# Nanobody mutations at the interface with a RelE/ParE family toxin

The target was a type II toxin-antitoxin system RelE/ParE family toxin from Pseudomonadota.

Target sequence: MRLVWSAMARNDRLRIMTVVAQDNPAAAVALDEAFRDKARRAARNPRLYKPGRCIETHEIVVTPNYVMIYQVQEDEVEILRILHARQQWP

Starting nanobody, numbered sequentially along the chain: QVQLVESGGGLVQAGGSLKVSCAASGRTYSYAFMAWFRQAPGKEREFVSGILRSGSTYYADSVKGRFTISRDNTKNTVSLQMDSLKPEDTAVYYCAAGLLIRGFGGLRVEVDYWGQGTQVTVSS

The predicted pose of the binder on its target:
């Protein structure tokens, strides 16, 4: 399936990369690559990841600290948000 | 670029009807949960109604039976039909795109994108 990143998800990636890179640039790159790789895996197999707490979405645990939220529509997987598992998760 | 634009607000007498519409640009219309919120003077913004991509609908208790949310896929719009309007329905109505979340105390809405709002005024 086609992979699409929402405007908010792209902003989430940038914000997370910026914060993490202040302390450890290599860790920031590795984390962002993990976001990309797991998102691409979801696009290849949209049912791989379980339904999330966000209704009619799916949830990818990327690390203990970061979760990606995506939806499936027709021929697309759209990454809606990347959230911090403890603090920014409502 | 994602924008939500409301239209259809105005002045109406108590007991009357009004329809507000939200046009979405980009992918906002297909977002997981599309919703209407409202904010009356001196009050916090509150949830009014929402609709999932499946078509499942949700309503605040104060508007159940009077308001109807719908989608029009051909026009890429989400609309709120408001019947039996009361003066307490006077508010700025905001279109929102976001997530419907199963939380500890029930369902919660996390809004990702807000419209600019449209004024609805119900005269007594």
């Amino acid at each position: 399936m086609r992979l699409v990143w929402s405007a908010m998800a792209r902003n989430d990636r940038l914000r997370i990369m910026t914060v993490v890179a202040q302390d450890n640039p290599a860790a920031a790159v590795a984390l962002d690559e993990a976001f990309r790789d797991k998102a691409r895996r979801a696009a290849r197999n949209p049912r791989l990841y379980k339904p999330g707490r966000c209704i009619e979405t799916h949830e990818i645990v990327v690390t203990p600290n970061y979760v990606m939220i995506y939806q499936v529509q027709e021929d697309e997987v759209e990454i809606l948000r990347i959230l911090h598992a403890r603090q920014q998760w409502p | 670029q994602v924008q939500l634009v409301e239209s259809g607000g105005g002045l109406v007498q108590a007991g009357g009807s009004l329809k507000v519409s939200c046009a979405a640009s980009g992918r906002t219309y297909s977002y997981a949960f599309m919703a209407w919120f409202r904010q009356a003077p001196g009050k916090e913004r509150e949830f009014v109604s929402g609709i999932l991509r499946s078509g499942s609908t949700y309503y605040a208790d104060s508007v159940k039976g009077r308001f109807t949310i719908s989608r029009d896929n051909t026009k890429n719009t989400v609309s709120l039909q408001m019947d039996s309007l009361k003066p307490e329905d006077t508010a700025v109505y905001y279109c929102a795109a976001g997530l419907l979340i199963r939380g500890f105390g029930g369902l919660r809405v996390e809004v990702d994108y807000w419209g600019q709002g449209t004024q609805v005024t119900v005269s007594s």

All structures were computed, and each mutation's effect was inferred from those predictions rather than measured.

## Step 1: S54→N and I101→L

S54→N in CDR2 and I101→L in CDR3 were predicted to weaken binding relative to the starting design, which remained the reference. Binder S54 had hydrogen-bonded to target E56 through both backbone and side chain, while I101 had rested against target R53, C54 and P90. The mutant could not be placed reliably on the target, so the cause was unclear.

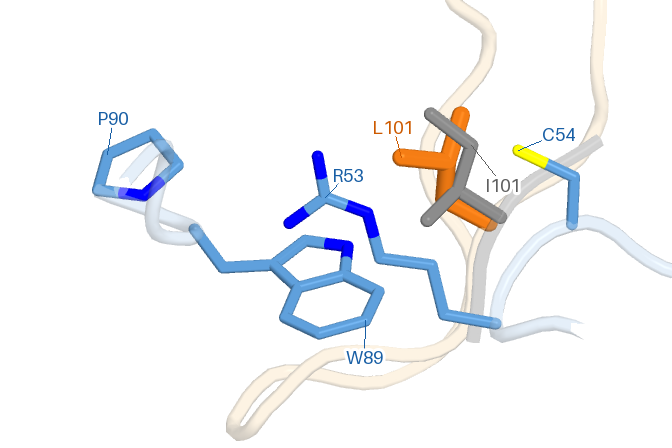
I101→L beside target R53, C54, W89 and P90, with the old side chain gray, the new one orange and target residues blue. Each close-up shows one of several predicted models, with close polar atoms joined by dashes; some don't hold up in repeat predictions, and the text doesn't count them.

## Step 2: L99→W and D112→F

With L99→W and D112→F, both in CDR3, the nanobody was less likely to bind, by the model. L99 had touched target C54, and D112 had contacted target M8 and formed a salt bridge with target R81. No dependable binding arrangement emerged, though either the lost charge or the added bulk could have been responsible.

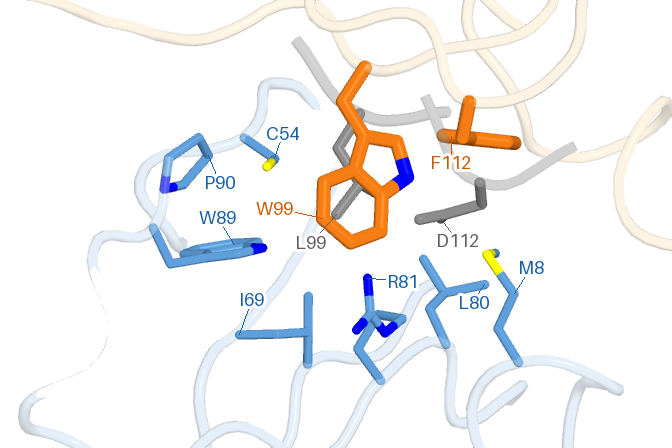
L99→W and D112→F with target residues including M8, C54 and R81.

## Step 3: I101→F

On its own, I101→F in CDR3 was predicted to be harmless but no improvement, and it was not retained. The ring kept the contact with target C54 and exchanged target R53 and P90 for Q88, while binder S30 lost a hydrogen bond to target Q73. The gains and losses apparently balanced.

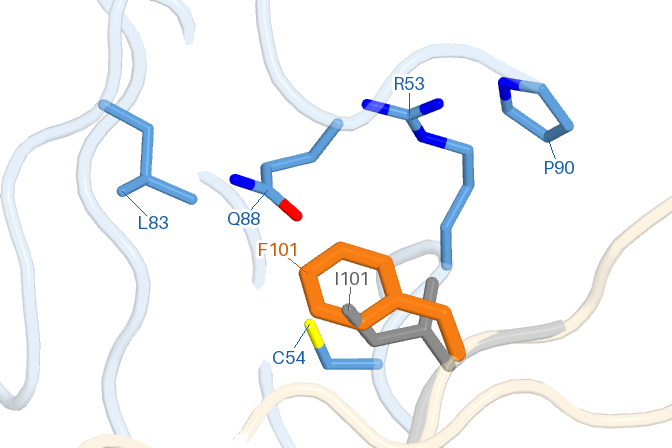
I101→F among target R53, C54, L83, Q88 and P90.

## Step 4: A32→P

The modelled interaction became much stronger with A32→P in CDR1, and this design became the reference. Alanine had made a backbone hydrogen bond to target Q71, whereas proline nestled against target T57, Q71 and L80. Its ring adds nonpolar surface and restricts the backbone, which may have settled the loop in a favorable shape.

Nearby, binder R27 gained a salt bridge with target E78 and escaped the like charge of target R2, while binder Y29 reached target Q73 and E76. Binder Y113 gave up a hydrogen bond to the backbone of target M8.

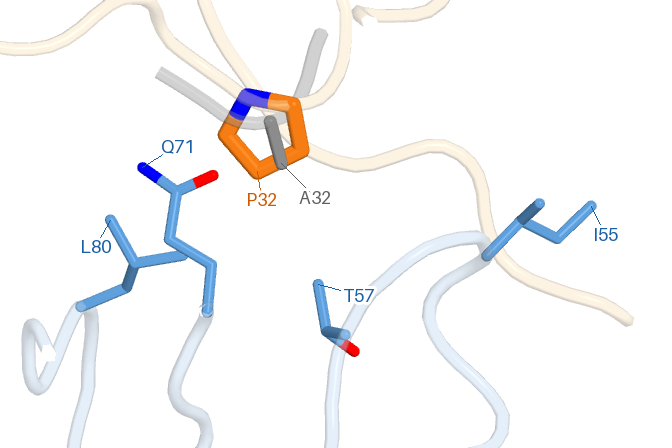
A32→P beside target I55, T57, Q71 and L80.

## Step 5: L100→S and R102→L

The CDR3 pair L100→S and R102→L was expected to hurt and was dropped. Serine preserved the backbone hydrogen bond to target I55 but lost leucine's packing against it. Binder R102 had also covered I55 and hydrogen-bonded to target G52 and R53, whereas L102 only grazed I55. Both mutations plausibly loosened the hold on this target loop.

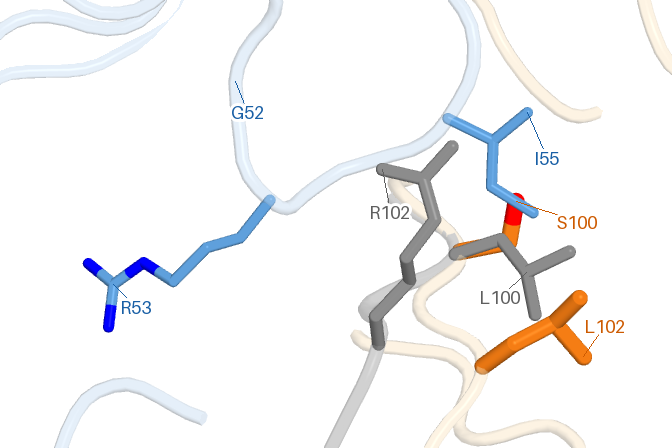
L100→S and R102→L alongside target G52, R53 and I55.

## Step 6: I101→F and G103→L

Combining I101→F with G103→L in CDR3 was predicted to strengthen binding, and both entered the reference. I101 had by now packed only against target C54, but F101 also reached target R53, I69 and P90. L103 leaned on target P90, where glycine had merely brushed target R53.

Broader nonpolar contact was a likely explanation. Because the neutral result for I101→F in step 3 preceded A32→P, it did not establish that leucine alone supplied the gain.

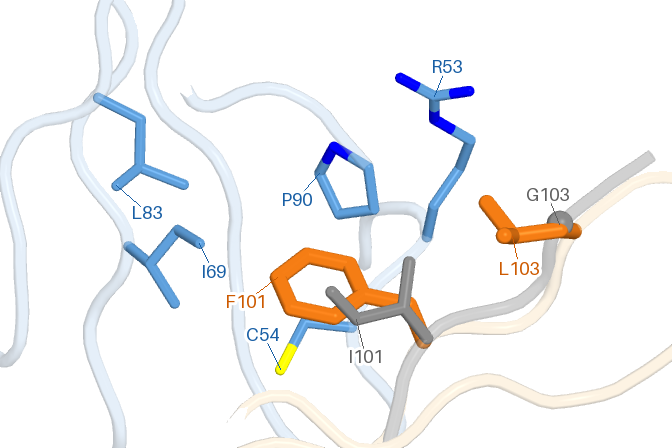
I101→F and G103→L with target R53, C54, I69, L83 and P90.

## Step 7: D112→L and Y113→D

D112→L and Y113→D, at the end of CDR3, made the modelled interaction much weaker. L112 touched target M8 and R81 but could not reproduce aspartate's salt bridge to R81. D113 made no lasting contact, whereas tyrosine had lain against target M8. A charge pair and a nonpolar contact thus disappeared together, and their costs could not be separated.

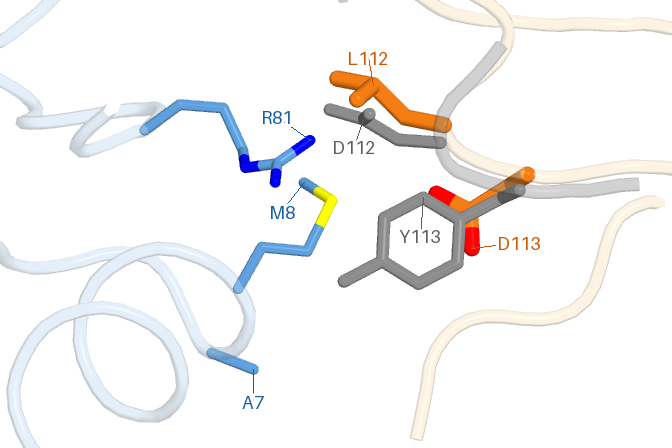
D112→L and Y113→D near target A7, M8 and R81.

## Step 8: R27→F and L99→H

By the model, R27→F in CDR1 with L99→H in CDR3 left the nanobody far less likely to bind. R27 had formed salt bridges with target E76 and E78, and L99 had contacted target C54. Phenylalanine cannot pair with those acids, and histidine is more polar than leucine, but the mutant's placement was too uncertain to confirm either explanation.

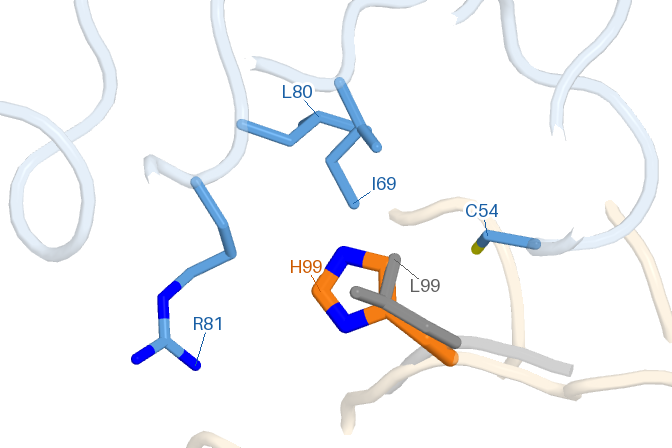
L99→H with target C54, I69, L80 and R81.

## Step 9: D112→S

The single CDR3 mutation D112→S was predicted to be very harmful. Serine only skimmed target M8 and R81, losing the packing on the former and the salt bridge to the latter. This isolated position 112 as important, probably because its negative charge complemented the target arginine.

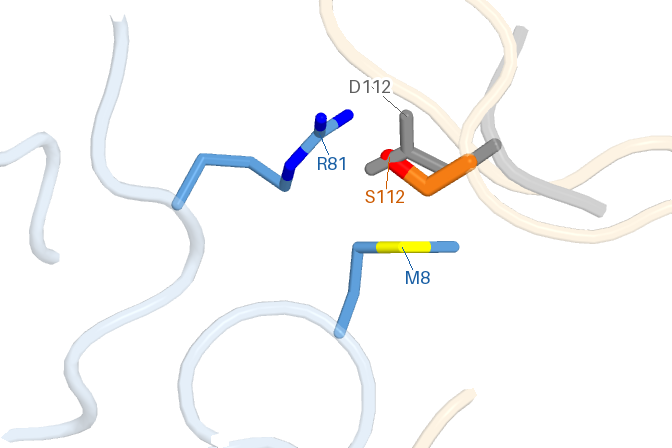
D112→S next to target M8 and R81.

## Step 10: L107→F and E110→L

L107→F and E110→L in CDR3 were together expected to help, and both were carried into the reference. Position 110 moved from target P90 to target L83, a natural nonpolar partner for leucine, and binder D112 added packing against target R81. Position 107 went from a marginal contact with target I55 to no consistent one. The contacts pointed toward L110, although neither mutation was tested alone.

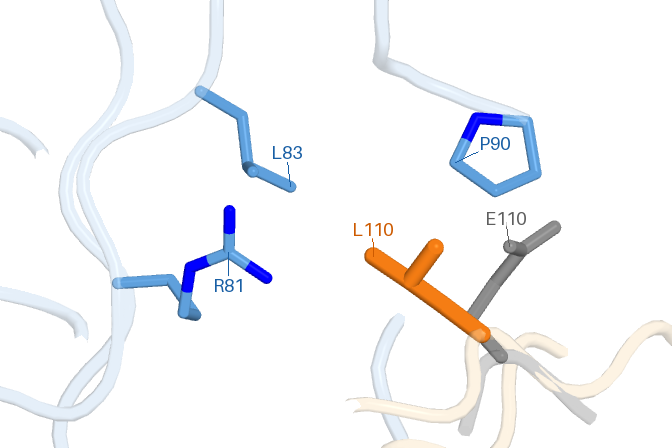
E110→L beside target R81, L83 and P90.

## Step 11: Y31→N and L52→I

Predicted binding weakened sharply with Y31→N in CDR1 and L52→I in CDR2. Y31 had made only glancing contacts with target M8, Q71 and L80, of which asparagine kept Q71. I52 sat against target I55 and E56 as leucine had. Binder F101 lost target I69, but these modest changes did not readily explain so large an effect.

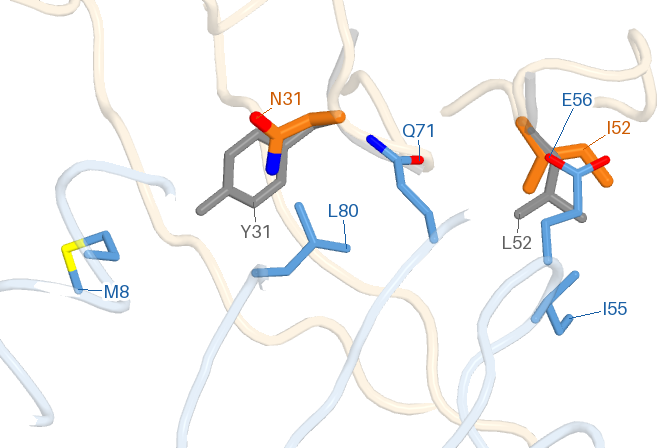
Y31→N and L52→I with target M8, I55, E56, Q71 and L80.

## Step 12: R27→Y and L99→F

R27→Y in CDR1 and L99→F in CDR3 were expected to hurt considerably. Tyrosine lay against target A7 and M8, giving up arginine's salt bridges to target E76 and E78. F99 reached beyond target C54 to I69 and R81, while binder F101 lost I69. Binder S30 and P32 also lost contacts with target Q71, suggesting that CDR1 had been displaced.

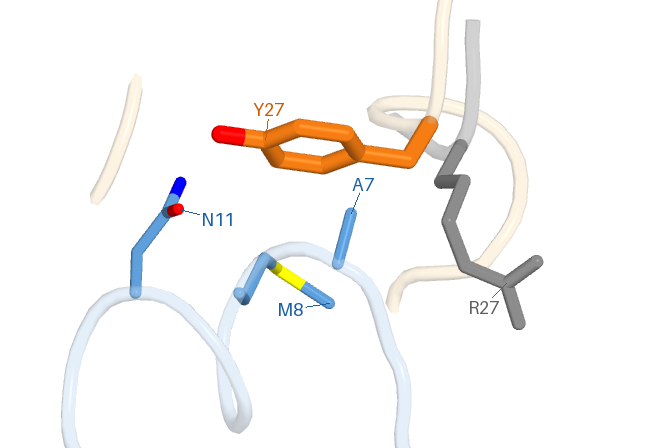
R27→Y near target A7, M8 and N11, with the old binder overlaid on the new pose.

## Step 13: P32→F and R108→H

The modelled interaction grew far weaker after P32→F in CDR1 and R108→H in CDR3. F32 kept none of proline's packing on target T57, Q71 and L80, whereas H108 touched target P90 as arginine had. Binder S30 and R53 lost their backbone hydrogen bonds to target Q71 and E56, respectively. A poor fit of the large ring at 32 seemed the likelier cause, though it was not isolated.

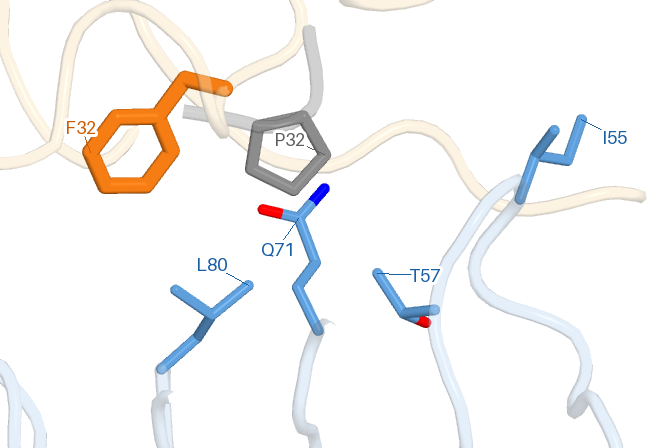
P32→F beside target I55, T57, Q71 and L80.

## Step 14: L100→V and F101→T

L100→V and F101→T in CDR3 were predicted to be harmful. Valine maintained both the backbone bond and the packing with target I55, but the smaller, more polar T101 no longer reached target I69 or W89. Binder R102 also lost its backbone pairing with target R53, and binder L110 left target L83, so the ring may have supported neighboring contacts.

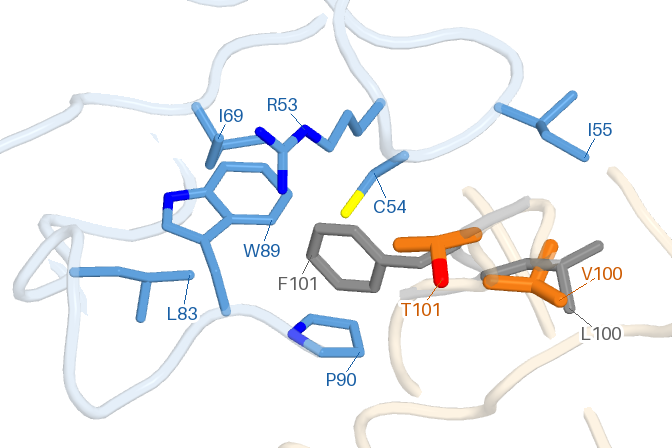
L100→V and F101→T with target residues including I55, I69 and W89.

## Step 15: Y31→L and L110→W

A nanobody carrying Y31→L in CDR1 and L110→W in CDR3 was much less likely to bind, according to the model. L31 lost tyrosine's faint contacts, while W110 kept target L83 and added target Q88. The contacts offered no clear explanation. As in step 11, a large loss accompanied replacement of Y31, hinting at a role in shaping the loop, but both steps included a second mutation.

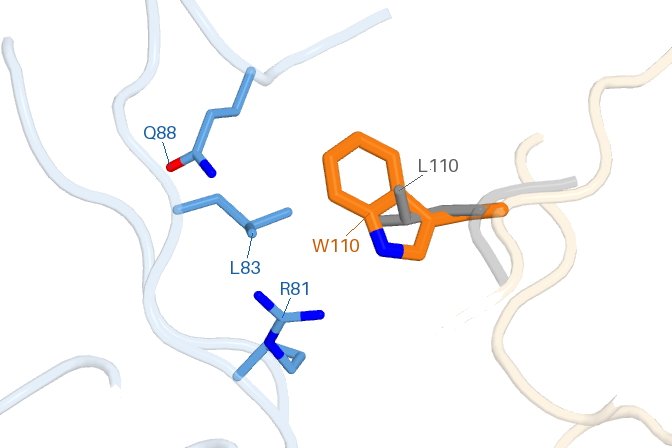
L110→W near target R81, L83 and Q88.

## Step 16: L100→I and F101→L

The CDR3 mutations L100→I and F101→L weakened the modelled interaction. I100 preserved both contacts with target I55, and L101 retained all the ring's partners except target I69. Binder L110 again separated from target L83. Hydrophobicity alone therefore seemed insufficient at 101, although branching close to the backbone at 100 could also have contributed, here and in step 14.

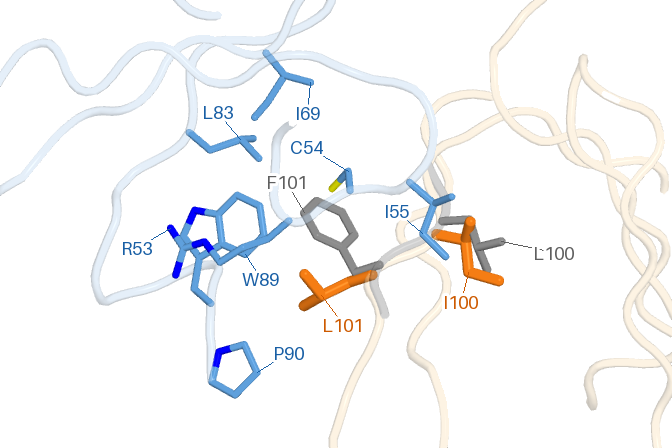
L100→I and F101→L with target residues including I55, I69 and L83.

## Step 17: S54→G and D112→Q

S54→G in CDR2 with D112→Q in CDR3 was predicted to weaken binding greatly. Glycine kept the backbone hydrogen bond to target E56 but lacked the hydroxyl that had made a second one. Glutamine replaced the salt bridge to target R81 with a hydrogen bond and lost target M8. Either could have mattered, and the result agreed with a need for charge at 112.

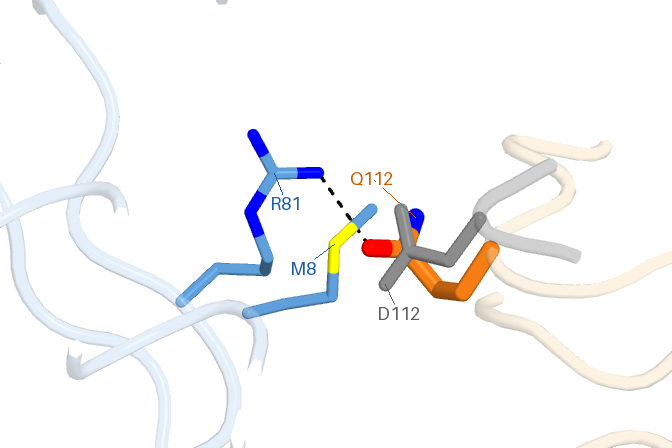
D112→Q next to target M8 and R81.

## Step 18: L99→F

Alone, L99→F in CDR3 was expected to hurt. The ring kept target C54 and added target L80 and R81, but binder F101 lost target I69 and binder L110 lost target L83. The extra bulk probably disturbed its neighbors' packing. The loss was smaller than in step 12, implying that R27→Y had done additional harm there.

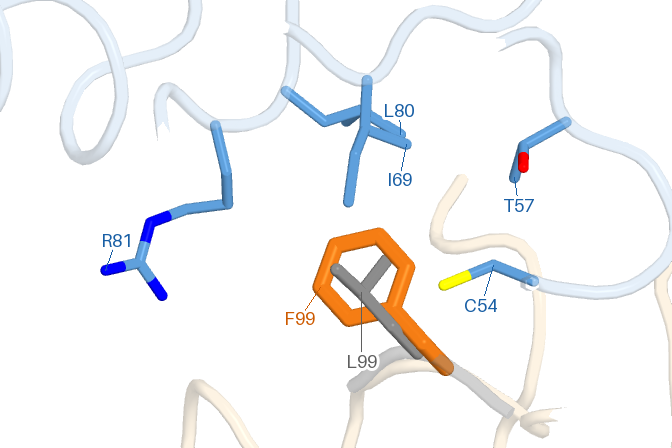
L99→F among target C54, T57, I69, L80 and R81.

## Step 19: F101→Y and D112→N

Together, F101→Y and D112→N in CDR3 were predicted to be highly harmful. Tyrosine kept most of phenylalanine's contacts but missed target I69, and binder L110 lost target L83. Asparagine, close to aspartate in size but uncharged, made only a hydrogen bond to target R81. The missing salt bridge fitted the earlier losses at 112, although tyrosine may have shared responsibility.

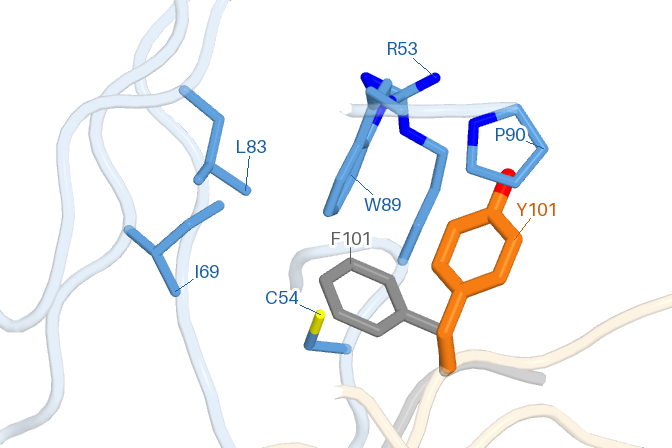
F101→Y with target R53, C54, I69, L83, W89 and P90.

## The final design and what the target favors

The best design was the reference established in step 10, carrying A32→P, I101→F, G103→L, L107→F and E110→L. By the model, it was far more likely to bind than the starting nanobody, and its interface was predicted with confidence.

Final sequence: QVQLVESGGGLVQAGGSLKVSCAASGRTYSYPFMAWFRQAPGKEREFVSGILRSGSTYYADSVKGRFTISRDNTKNTVSLQMDSLKPEDTAVYYCAAGLLFRLFGGFRVLVDYWGQGTQVTVSS

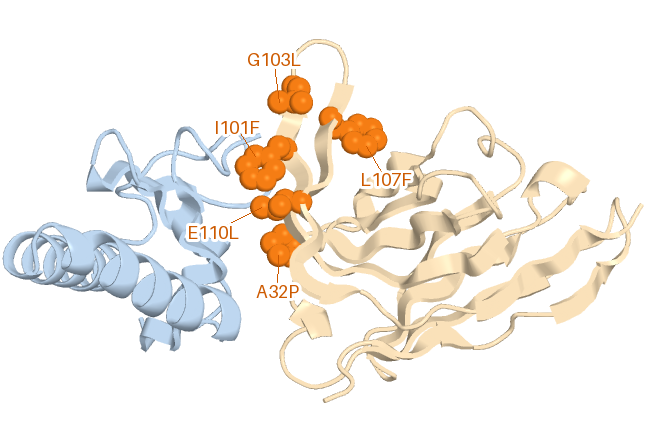
The final complex, with the target pale blue, the binder pale orange and side chains that differ from the start as orange spheres.

The predictions favored a binder that gripped the target's R53–T57 loop and complemented the charges on its strands. Binder L100 and R102 paired backbones with that loop, while L52 packed against it and S54 hydrogen-bonded to target E56. Aspartate was preferred at binder position 112, opposite target R81, and arginine at 27, opposite target E76 and E78. A compact, rigid proline at 32, against target T57, Q71 and L80, gave the clearest gain.

In CDR3, the predictions favored nonpolar side chains of particular sizes: leucine at 99 on target C54, phenylalanine at 101 reaching target I69, and leucines at 103 and 110 on target P90 and L83. Support for the last three came from paired mutations. The clearest changes to avoid were removing the acid at 112 and placing an aromatic ring at 99. Paired mutations also argued, less directly, against replacing binder R27, Y31, P32, S54, L100 or R102.